# Changing a nanobody against a bacterial DUF2442 domain-containing protein

The target, a bacterial DUF2442 domain-containing protein: MLQPKVTAVKPLPDYKLLLDFETGEKKIFDVGPYIQGDWYGKLRDISVFHTVHIAGHTVAWADGQDIAPHELYDDSVPAS

The starting nanobody, numbered sequentially along its chain: EVQLVESGGGLVQAGGSLRLSCVASGIIVSMAPMAWYRQPPGNERDWVATIFRDRTYYADSVKGRFTVSRDNAKNTLYLQMNSLEPEDTATYYCWDIERQIWGQGTLVTVSS

Predicted starting complex, target first:
């Protein structure tokens, strides 16, 4: 099933992301559970965390970490 | 009110250089995480570079050719673009990450 496309991302405190989707939805995604090990653990650095950007149908960070598009939409919660 | 105004775009031959400027008002550029994006004709906006505090980060496609910097006295963010290629042709945008504010963009055209 094709999830809505993310159109904007804003890094929030506590390793959360505010996401805008093409549907007009605003959702909050918690990156915290991903931040472990060598690869994703780099995101713990707040300067690295702020490199988050839209990459196709998902978000990515400067070193190439990304989130599966279906997880980004399905595991995020409404922002209101 | 926060405003971002980009300038410095133009037509340049491949191998050339340009420096883009982003003048900010209503924020202090040195304290804010800032980014450059670009939108090639007919394509989506792509991340180019981020600067936050004393750290800079670059997309692989521009690493080694582009340098982001800032002048705190002028509250201005810069993008120095060297060894330009036709693939770098795009409208370049300055982006305030925390406030989610775009500038209006400046067009860079790289001819072969």

All structures and outcomes here are computed predictions, not measurements.

## Arg53→Ser and Tyr57→Trp

What do serine at 53 and tryptophan at 57 do in the binder's CDR2 loop? Predicted affinity is higher, and both changes carry forward. Trp57 covers the same target residues as tyrosine (Ser47, Val48, Thr51 and Ala62), perhaps more fully with its larger ring. Ser53 gives up arginine's faint contact with target Ile46 and Ser47. Either change could explain the gain.

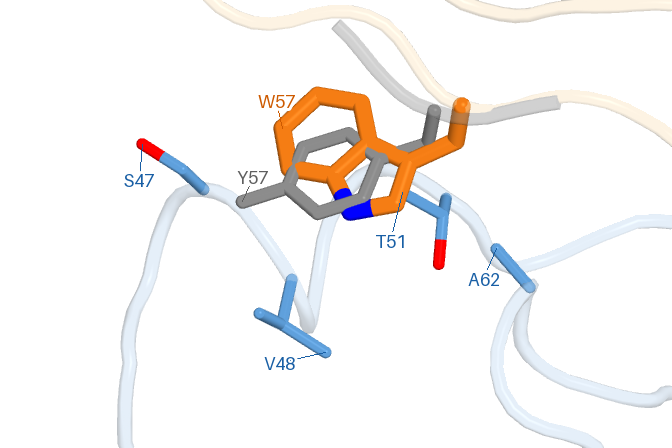
Tyr57→Trp beside target Ser47, Val48, Thr51 and Ala62, with the old side chain gray, the new orange and the target blue. The close-ups each come from a single predicted structure, whose polar contacts are dashed; only those that persist from model to model count as bonds in the text.

## Arg55→Thr and Ile97→Leu

How do threonine at 55 and leucine at 97, in CDR3, fare? Computed binding goes down sharply. In the best design so far, Arg55 forms a salt bridge with target Asp45, and Ile97 rests on target Pro11. Threonine cannot supply that charge, but the candidate has no reliable placement, so the cause is uncertain.

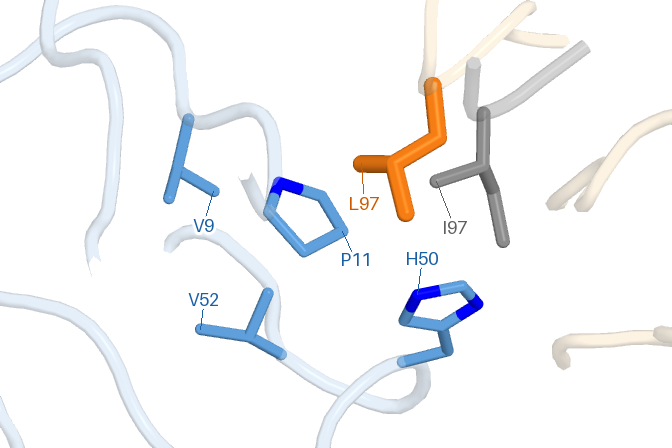
Ile97→Leu near target Val9, Pro11, His50 and Val52.

## Phe52→Tyr, Arg55→Lys, Trp57→Tyr and Gln100→Ile

What if three conservative CDR2 changes accompany isoleucine at 100? The result is a large predicted loss. Binder Tyr52 still meets target His50, Lys55 keeps the salt bridge, and Tyr57 adds a hydrogen bond to target Ser47. Nonpolar Ile100, however, loses glutamine's hydrogen bond to the target's Val9 backbone, which may contribute, as may giving up tryptophan.

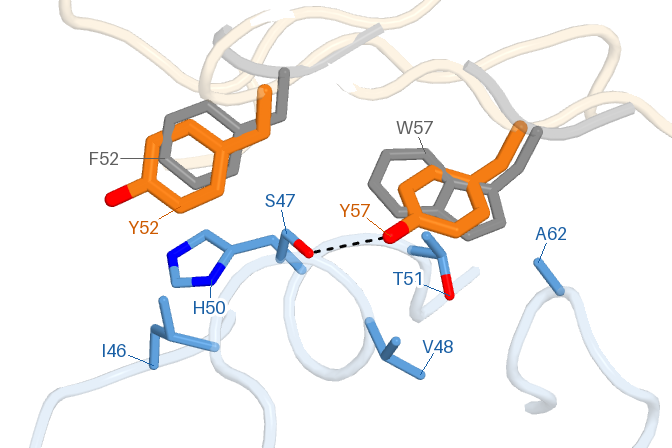
Trp57→Tyr and Phe52→Tyr near target Ile46, Ser47, His50 and Thr51.

## Thr50→Ile and Phe52→Trp

What comes of larger side chains at binder positions 50 and 52? Predicted affinity is far lower. Thr50 normally lies against target Thr51, and Phe52 against target Ser47 and His50. Extra bulk might crowd this helix, though no dependable complex emerges to show it.

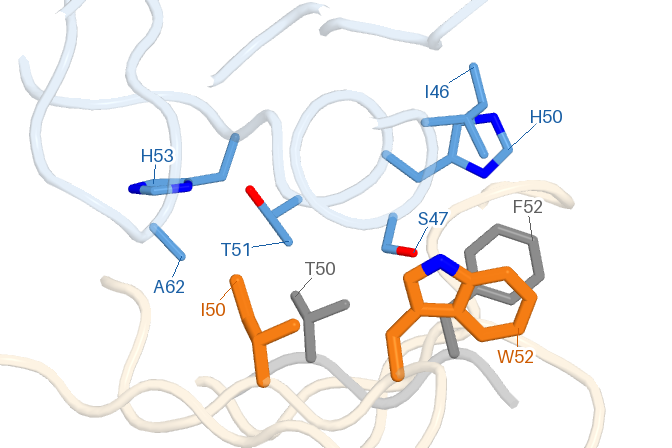
Phe52→Trp and Thr50→Ile near target Ser47, His50 and Thr51.

## Phe52→Leu and Arg55→Asp

How does the binder respond to leucine at 52 and aspartate at 55? The pair is predicted to destabilize the complex greatly, leaving its arrangement uncertain. Leucine removes the ring beside target His50, and aspartate could repel target Asp45, which arginine attracts.

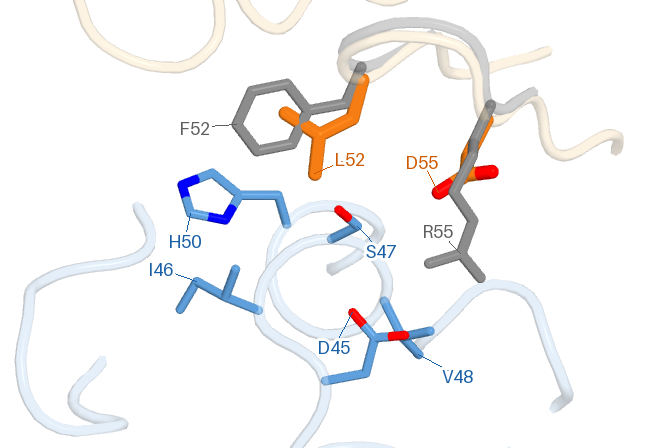
Phe52→Leu and Arg55→Asp laid onto the earlier pose, near target Asp45, Ser47 and His50.

## Trp57→Tyr and Ile97→Leu

What happens when tyrosine returns to 57 alongside leucine at 97? Computed binding goes far down, with no trustworthy pose. The starting design accommodates Tyr57, so leucine's different branching beside target Pro11 is a suspect, although it is not tested alone.

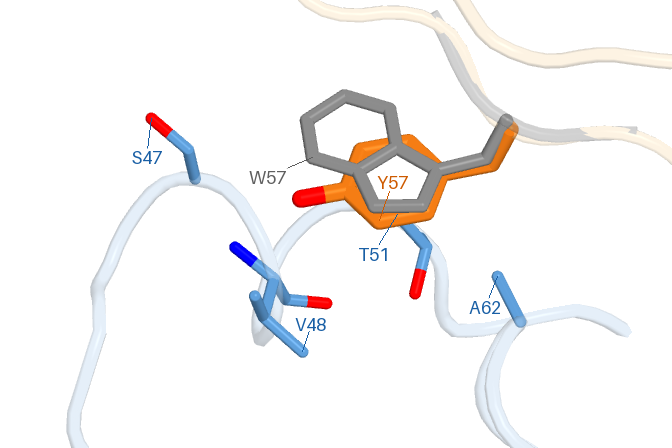
Trp57→Tyr laid onto the earlier pose, near target Ser47, Val48, Thr51 and Ala62.

## Thr50→Leu, Phe52→Leu, Ile97→Tyr and Glu98→Ser

Where do two CDR2 leucines lead, with tyrosine at 97 and serine at 98? They bring a large predicted loss. The old residues reach both the target helix around His50 and the strand at Lys10 and Pro11. Both patches may be disturbed, but the new contacts cannot be assigned.

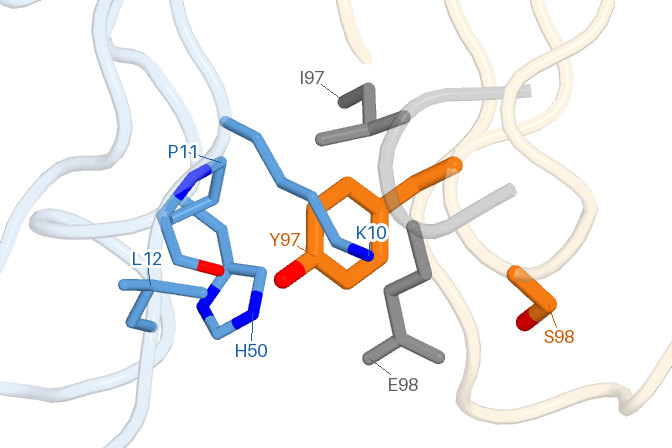
Ile97→Tyr and Glu98→Ser overlaid on the earlier pose, near target Lys10, Pro11 and His50.

## Pro33→Gln, Phe52→Gln, Trp57→Leu and Gln100→Lys

What follows from replacing three rings and putting lysine at 100? Predicted affinity is much lower, and the binder finds no clear position. Its Pro33 and Phe52 both lean on target His50, while Trp57 covers the adjoining surface. Flexible replacements may fit these surfaces less snugly.

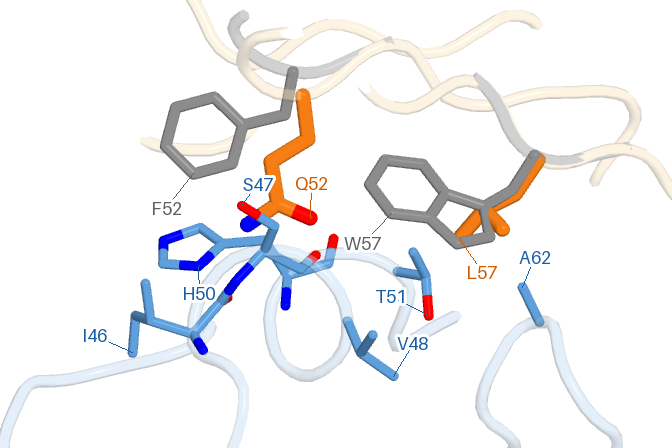
Trp57→Leu and Phe52→Gln overlaid on the earlier pose, near target Ser47, Val48, His50 and Thr51.

## Trp57→Thr and Gln100→Asp

What about threonine at 57 with aspartate at 100? Computed binding drops steeply. The docking is unresolved, but threonine probably covers less of target Val48 and Thr51, and the shorter aspartate may miss the target's Val9 backbone.

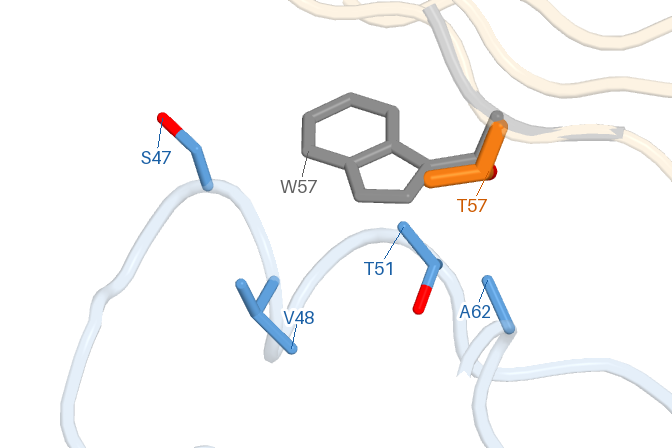
Trp57→Thr laid onto the earlier pose, near target Ser47, Val48, Thr51 and Ala62.

## Ile97→Gln and Glu98→Tyr

How does CDR3 fare with glutamine at 97 and tyrosine at 98? The predicted loss is large. Beforehand, Ile97 touches target Pro11 and Glu98 makes a backbone hydrogen bond to target Lys10. Tyrosine removes a negative charge near that lysine, a possible cost, though no credible pose confirms it.

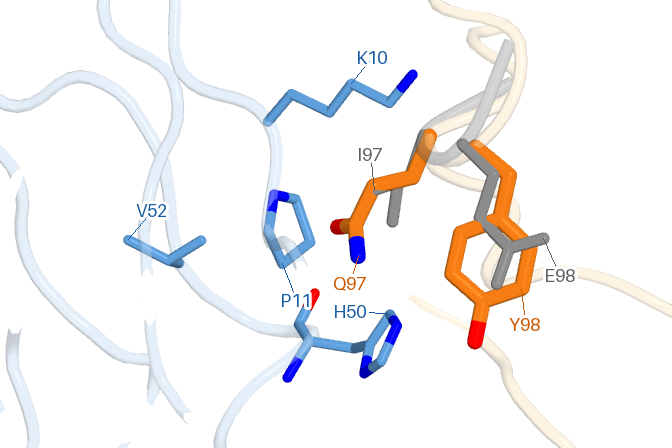
Ile97→Gln and Glu98→Tyr overlaid on the earlier pose, near target Lys10, Pro11 and His50.

## Phe52→Leu, Arg55→Tyr, Ile97→Asn and Glu98→Tyr

What if tyrosines replace two charged residues, alongside leucine at 52 and asparagine at 97? These changes are predicted to destabilize the complex severely. They remove the binder's charges near target Asp45 and Lys10 and alter its surface against His50 and Pro11. With the placement uncertain, no single cause stands out.

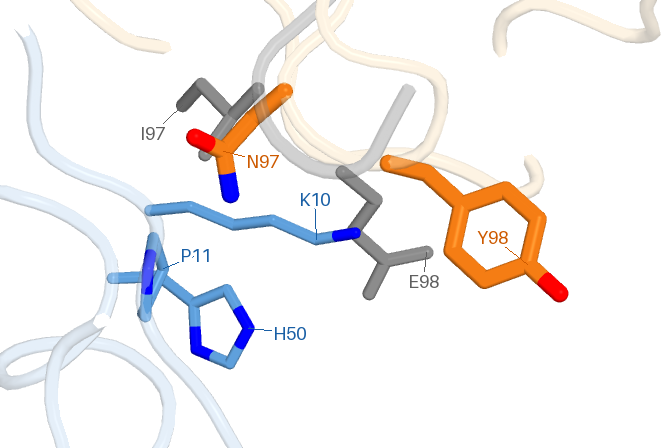
Ile97→Asn and Glu98→Tyr laid onto the earlier pose, near target Lys10, Pro11 and His50.

## Met34→Leu, Arg55→Lys, Trp57→His and Ile97→Gln

What do leucine at 34, lysine at 55, histidine at 57 and glutamine at 97 do together? Computed binding goes up, making this the best design so far. Gln97 keeps the contact with target Pro11 and also reaches His50, hydrogen bonding to its backbone. His57 loses target Ala62 but gains a hydrogen bond to Ser47. Lys55 touches target Ser47 without bridging to Asp45, and Leu34, like methionine, makes no lasting contact.

Elsewhere, binder Tyr37 picks up target His53, binder Trp47 picks up target Thr51, and binder Phe52 shifts from target Ser47 to Ile46. The added contacts may outweigh the lost salt bridge, but no one change can take the credit.

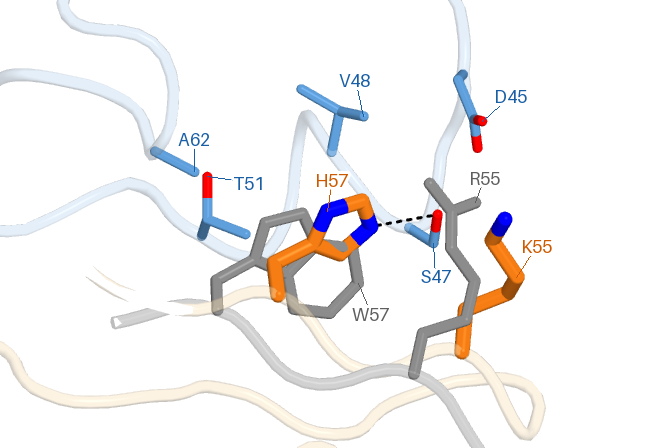
Trp57→His and Arg55→Lys near target Asp45, Ser47, Val48 and Thr51.

## Phe52→His and Glu98→Thr

How does this design take histidine at 52 and threonine at 98? Predicted affinity is far lower, with no settled pose. In the best design so far, Glu98 forms a salt bridge with target Lys10, which threonine cannot make. Histidine may also be too polar to replace phenylalanine against target Ile46 and His50.

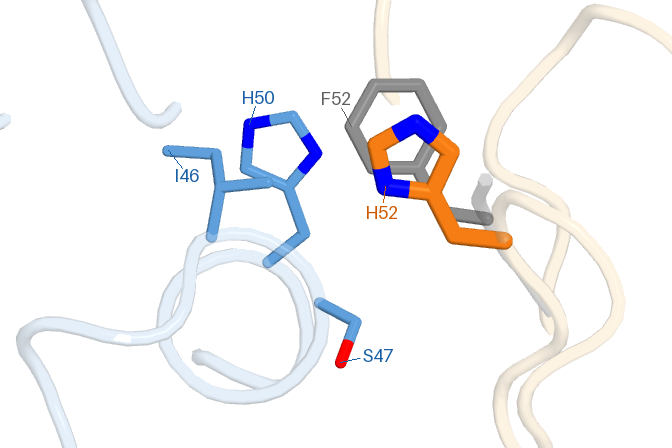
Phe52→His near target Ile46, Ser47 and His50.

## Thr50→Ser, Phe52→Tyr, Gln97→Arg and Glu98→Met

What if two modest CDR2 changes join arginine at 97 and methionine at 98? A large predicted loss follows. CDR3 becomes more positive beside target Lys10 and gives up the glutamine that bonds to the target's His50 backbone. Repulsion is plausible, but the modelled complex is too uncertain to tell.

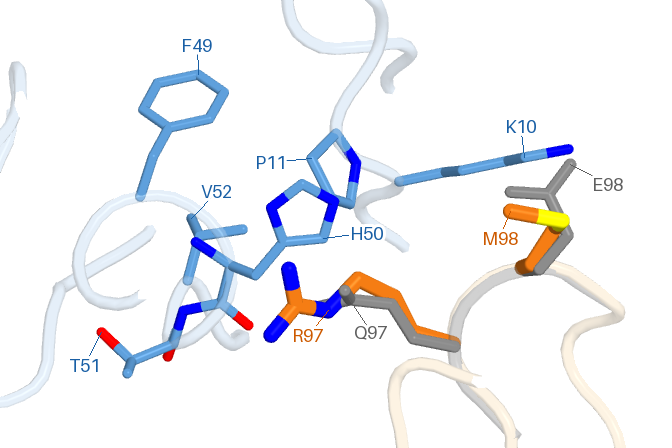
Gln97→Arg and Glu98→Met overlaid on the earlier pose, near target Lys10, Pro11 and His50.

## Leu34→Met, Phe52→His, Gln97→Thr and Glu98→Asp

What comes of shortening residues 97 and 98, with methionine at 34 and histidine at 52? Computed binding goes down sharply, and the binder cannot be placed reliably. Aspartate keeps the charge but may fall short of target Lys10, as threonine may of target His50. His52 could also contribute.

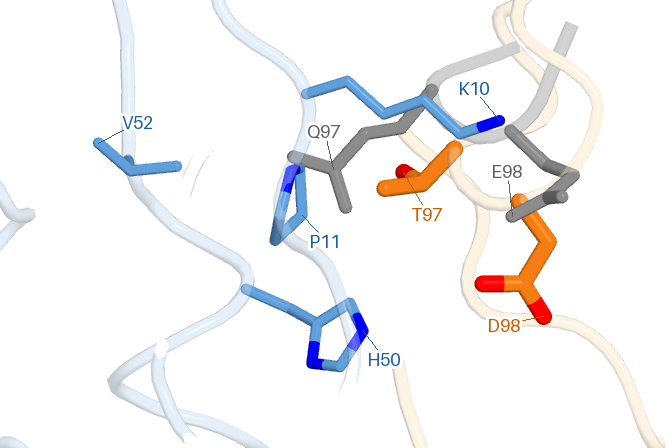
Gln97→Thr and Glu98→Asp near target Lys10, Pro11, His50 and Val52.

## Thr50→Trp and Ser53→Thr

How do tryptophan at 50 and threonine at 53 perform? They are predicted to destabilize the complex greatly. Binder Ser53 only grazes target Ile46, whereas Thr50 sits against target Thr51. Crowding by tryptophan seems the likelier cause, though there is no firm pose to inspect.

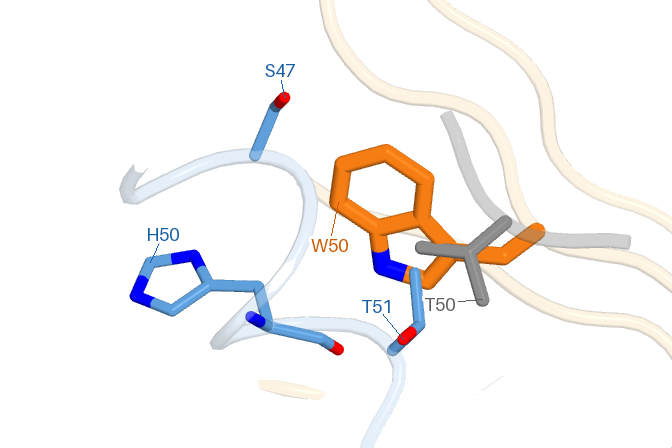
Thr50→Trp near target Ser47, His50 and Thr51.

## Thr50→Tyr, Phe52→Asn, Lys55→Arg and Glu98→Ser

What happens when arginine returns to 55, with tyrosine at 50, asparagine at 52 and serine at 98? Predicted affinity is much lower, and the new contacts are unclear. Possible costs include bulk against target Thr51, the missing ring beside His50 and the lost charge opposite Lys10.

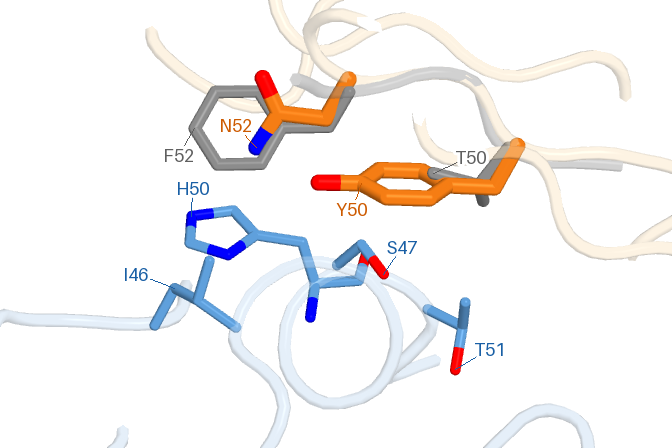
Thr50→Tyr and Phe52→Asn laid onto the earlier pose, near target Ile46, His50 and Thr51.

## Phe52→Tyr and Ser53→Leu

What about tyrosine at 52 with leucine at 53? The pair gives a predicted gain and is kept. Tyr52 holds an aromatic ring against target His50 but no longer rests on Ile46. Leu53, like serine, only brushes target Ile46. These contacts do not explain the gain.

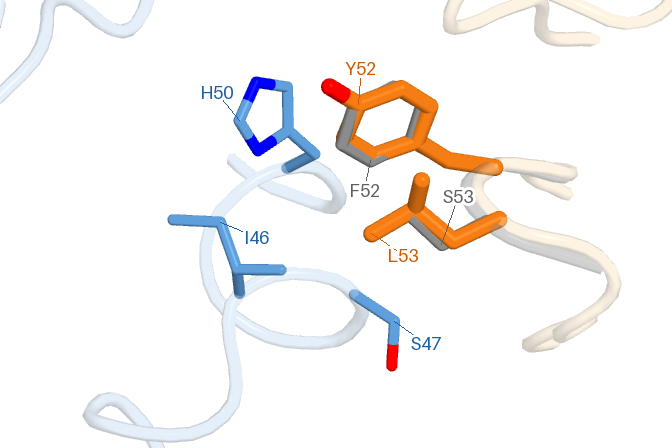
Phe52→Tyr and Ser53→Leu near target Ile46, Ser47 and His50.

## The resulting design and what the predictions favor

The best design overall carries Met34→Leu, Phe52→Tyr, Arg53→Leu, Arg55→Lys, Tyr57→His and Ile97→Gln. Its predicted affinity is far higher than the starting design's, and its interface is modelled with confidence.

Its sequence: EVQLVESGGGLVQAGGSLRLSCVASGIIVSMAPLAWYRQPPGNERDWVATIYLDKTHYADSVKGRFTVSRDNAKNTLYLQMNSLEPEDTATYYCWDQERQIWGQGTLVTVSS

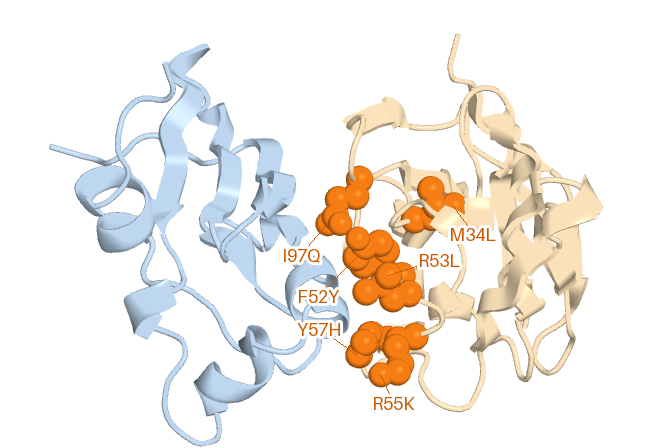
The final complex, with the target pale blue, the binder pale orange and side chains that differ from the start as orange spheres.

Along the target helix from Ile46 to Thr51, the predictions favor a compact threonine at binder position 50, phenylalanine or tyrosine at 52, and a ring at 57. Binder Pro33 joins Tyr52 against target His50. Lysine or arginine serves at 55, and the salt bridge to target Asp45 appears dispensable. So does the hydrogen bond from His57 to target Ser47, which the final design lacks.

Along the target strand from Val9 to Pro11, they favor long polar side chains in CDR3. Gln97 spans target Pro11 and the His50 backbone, Glu98 pairs with target Lys10, and Gln100 bonds to the target's Val9 backbone. The binder's framework, never varied here, adds aromatic Tyr37 and Trp47 against target His53, and acidic Glu44 opposite target Lys5.

The predictions disfavor candidates that replace binder Thr50, Glu98 or Gln100, or put anything but phenylalanine or tyrosine at 52. Because changes always come in groups, these preferences are inferences: Tyr52, Lys55 and Gln97 each appear in large predicted losses as well as in the best design.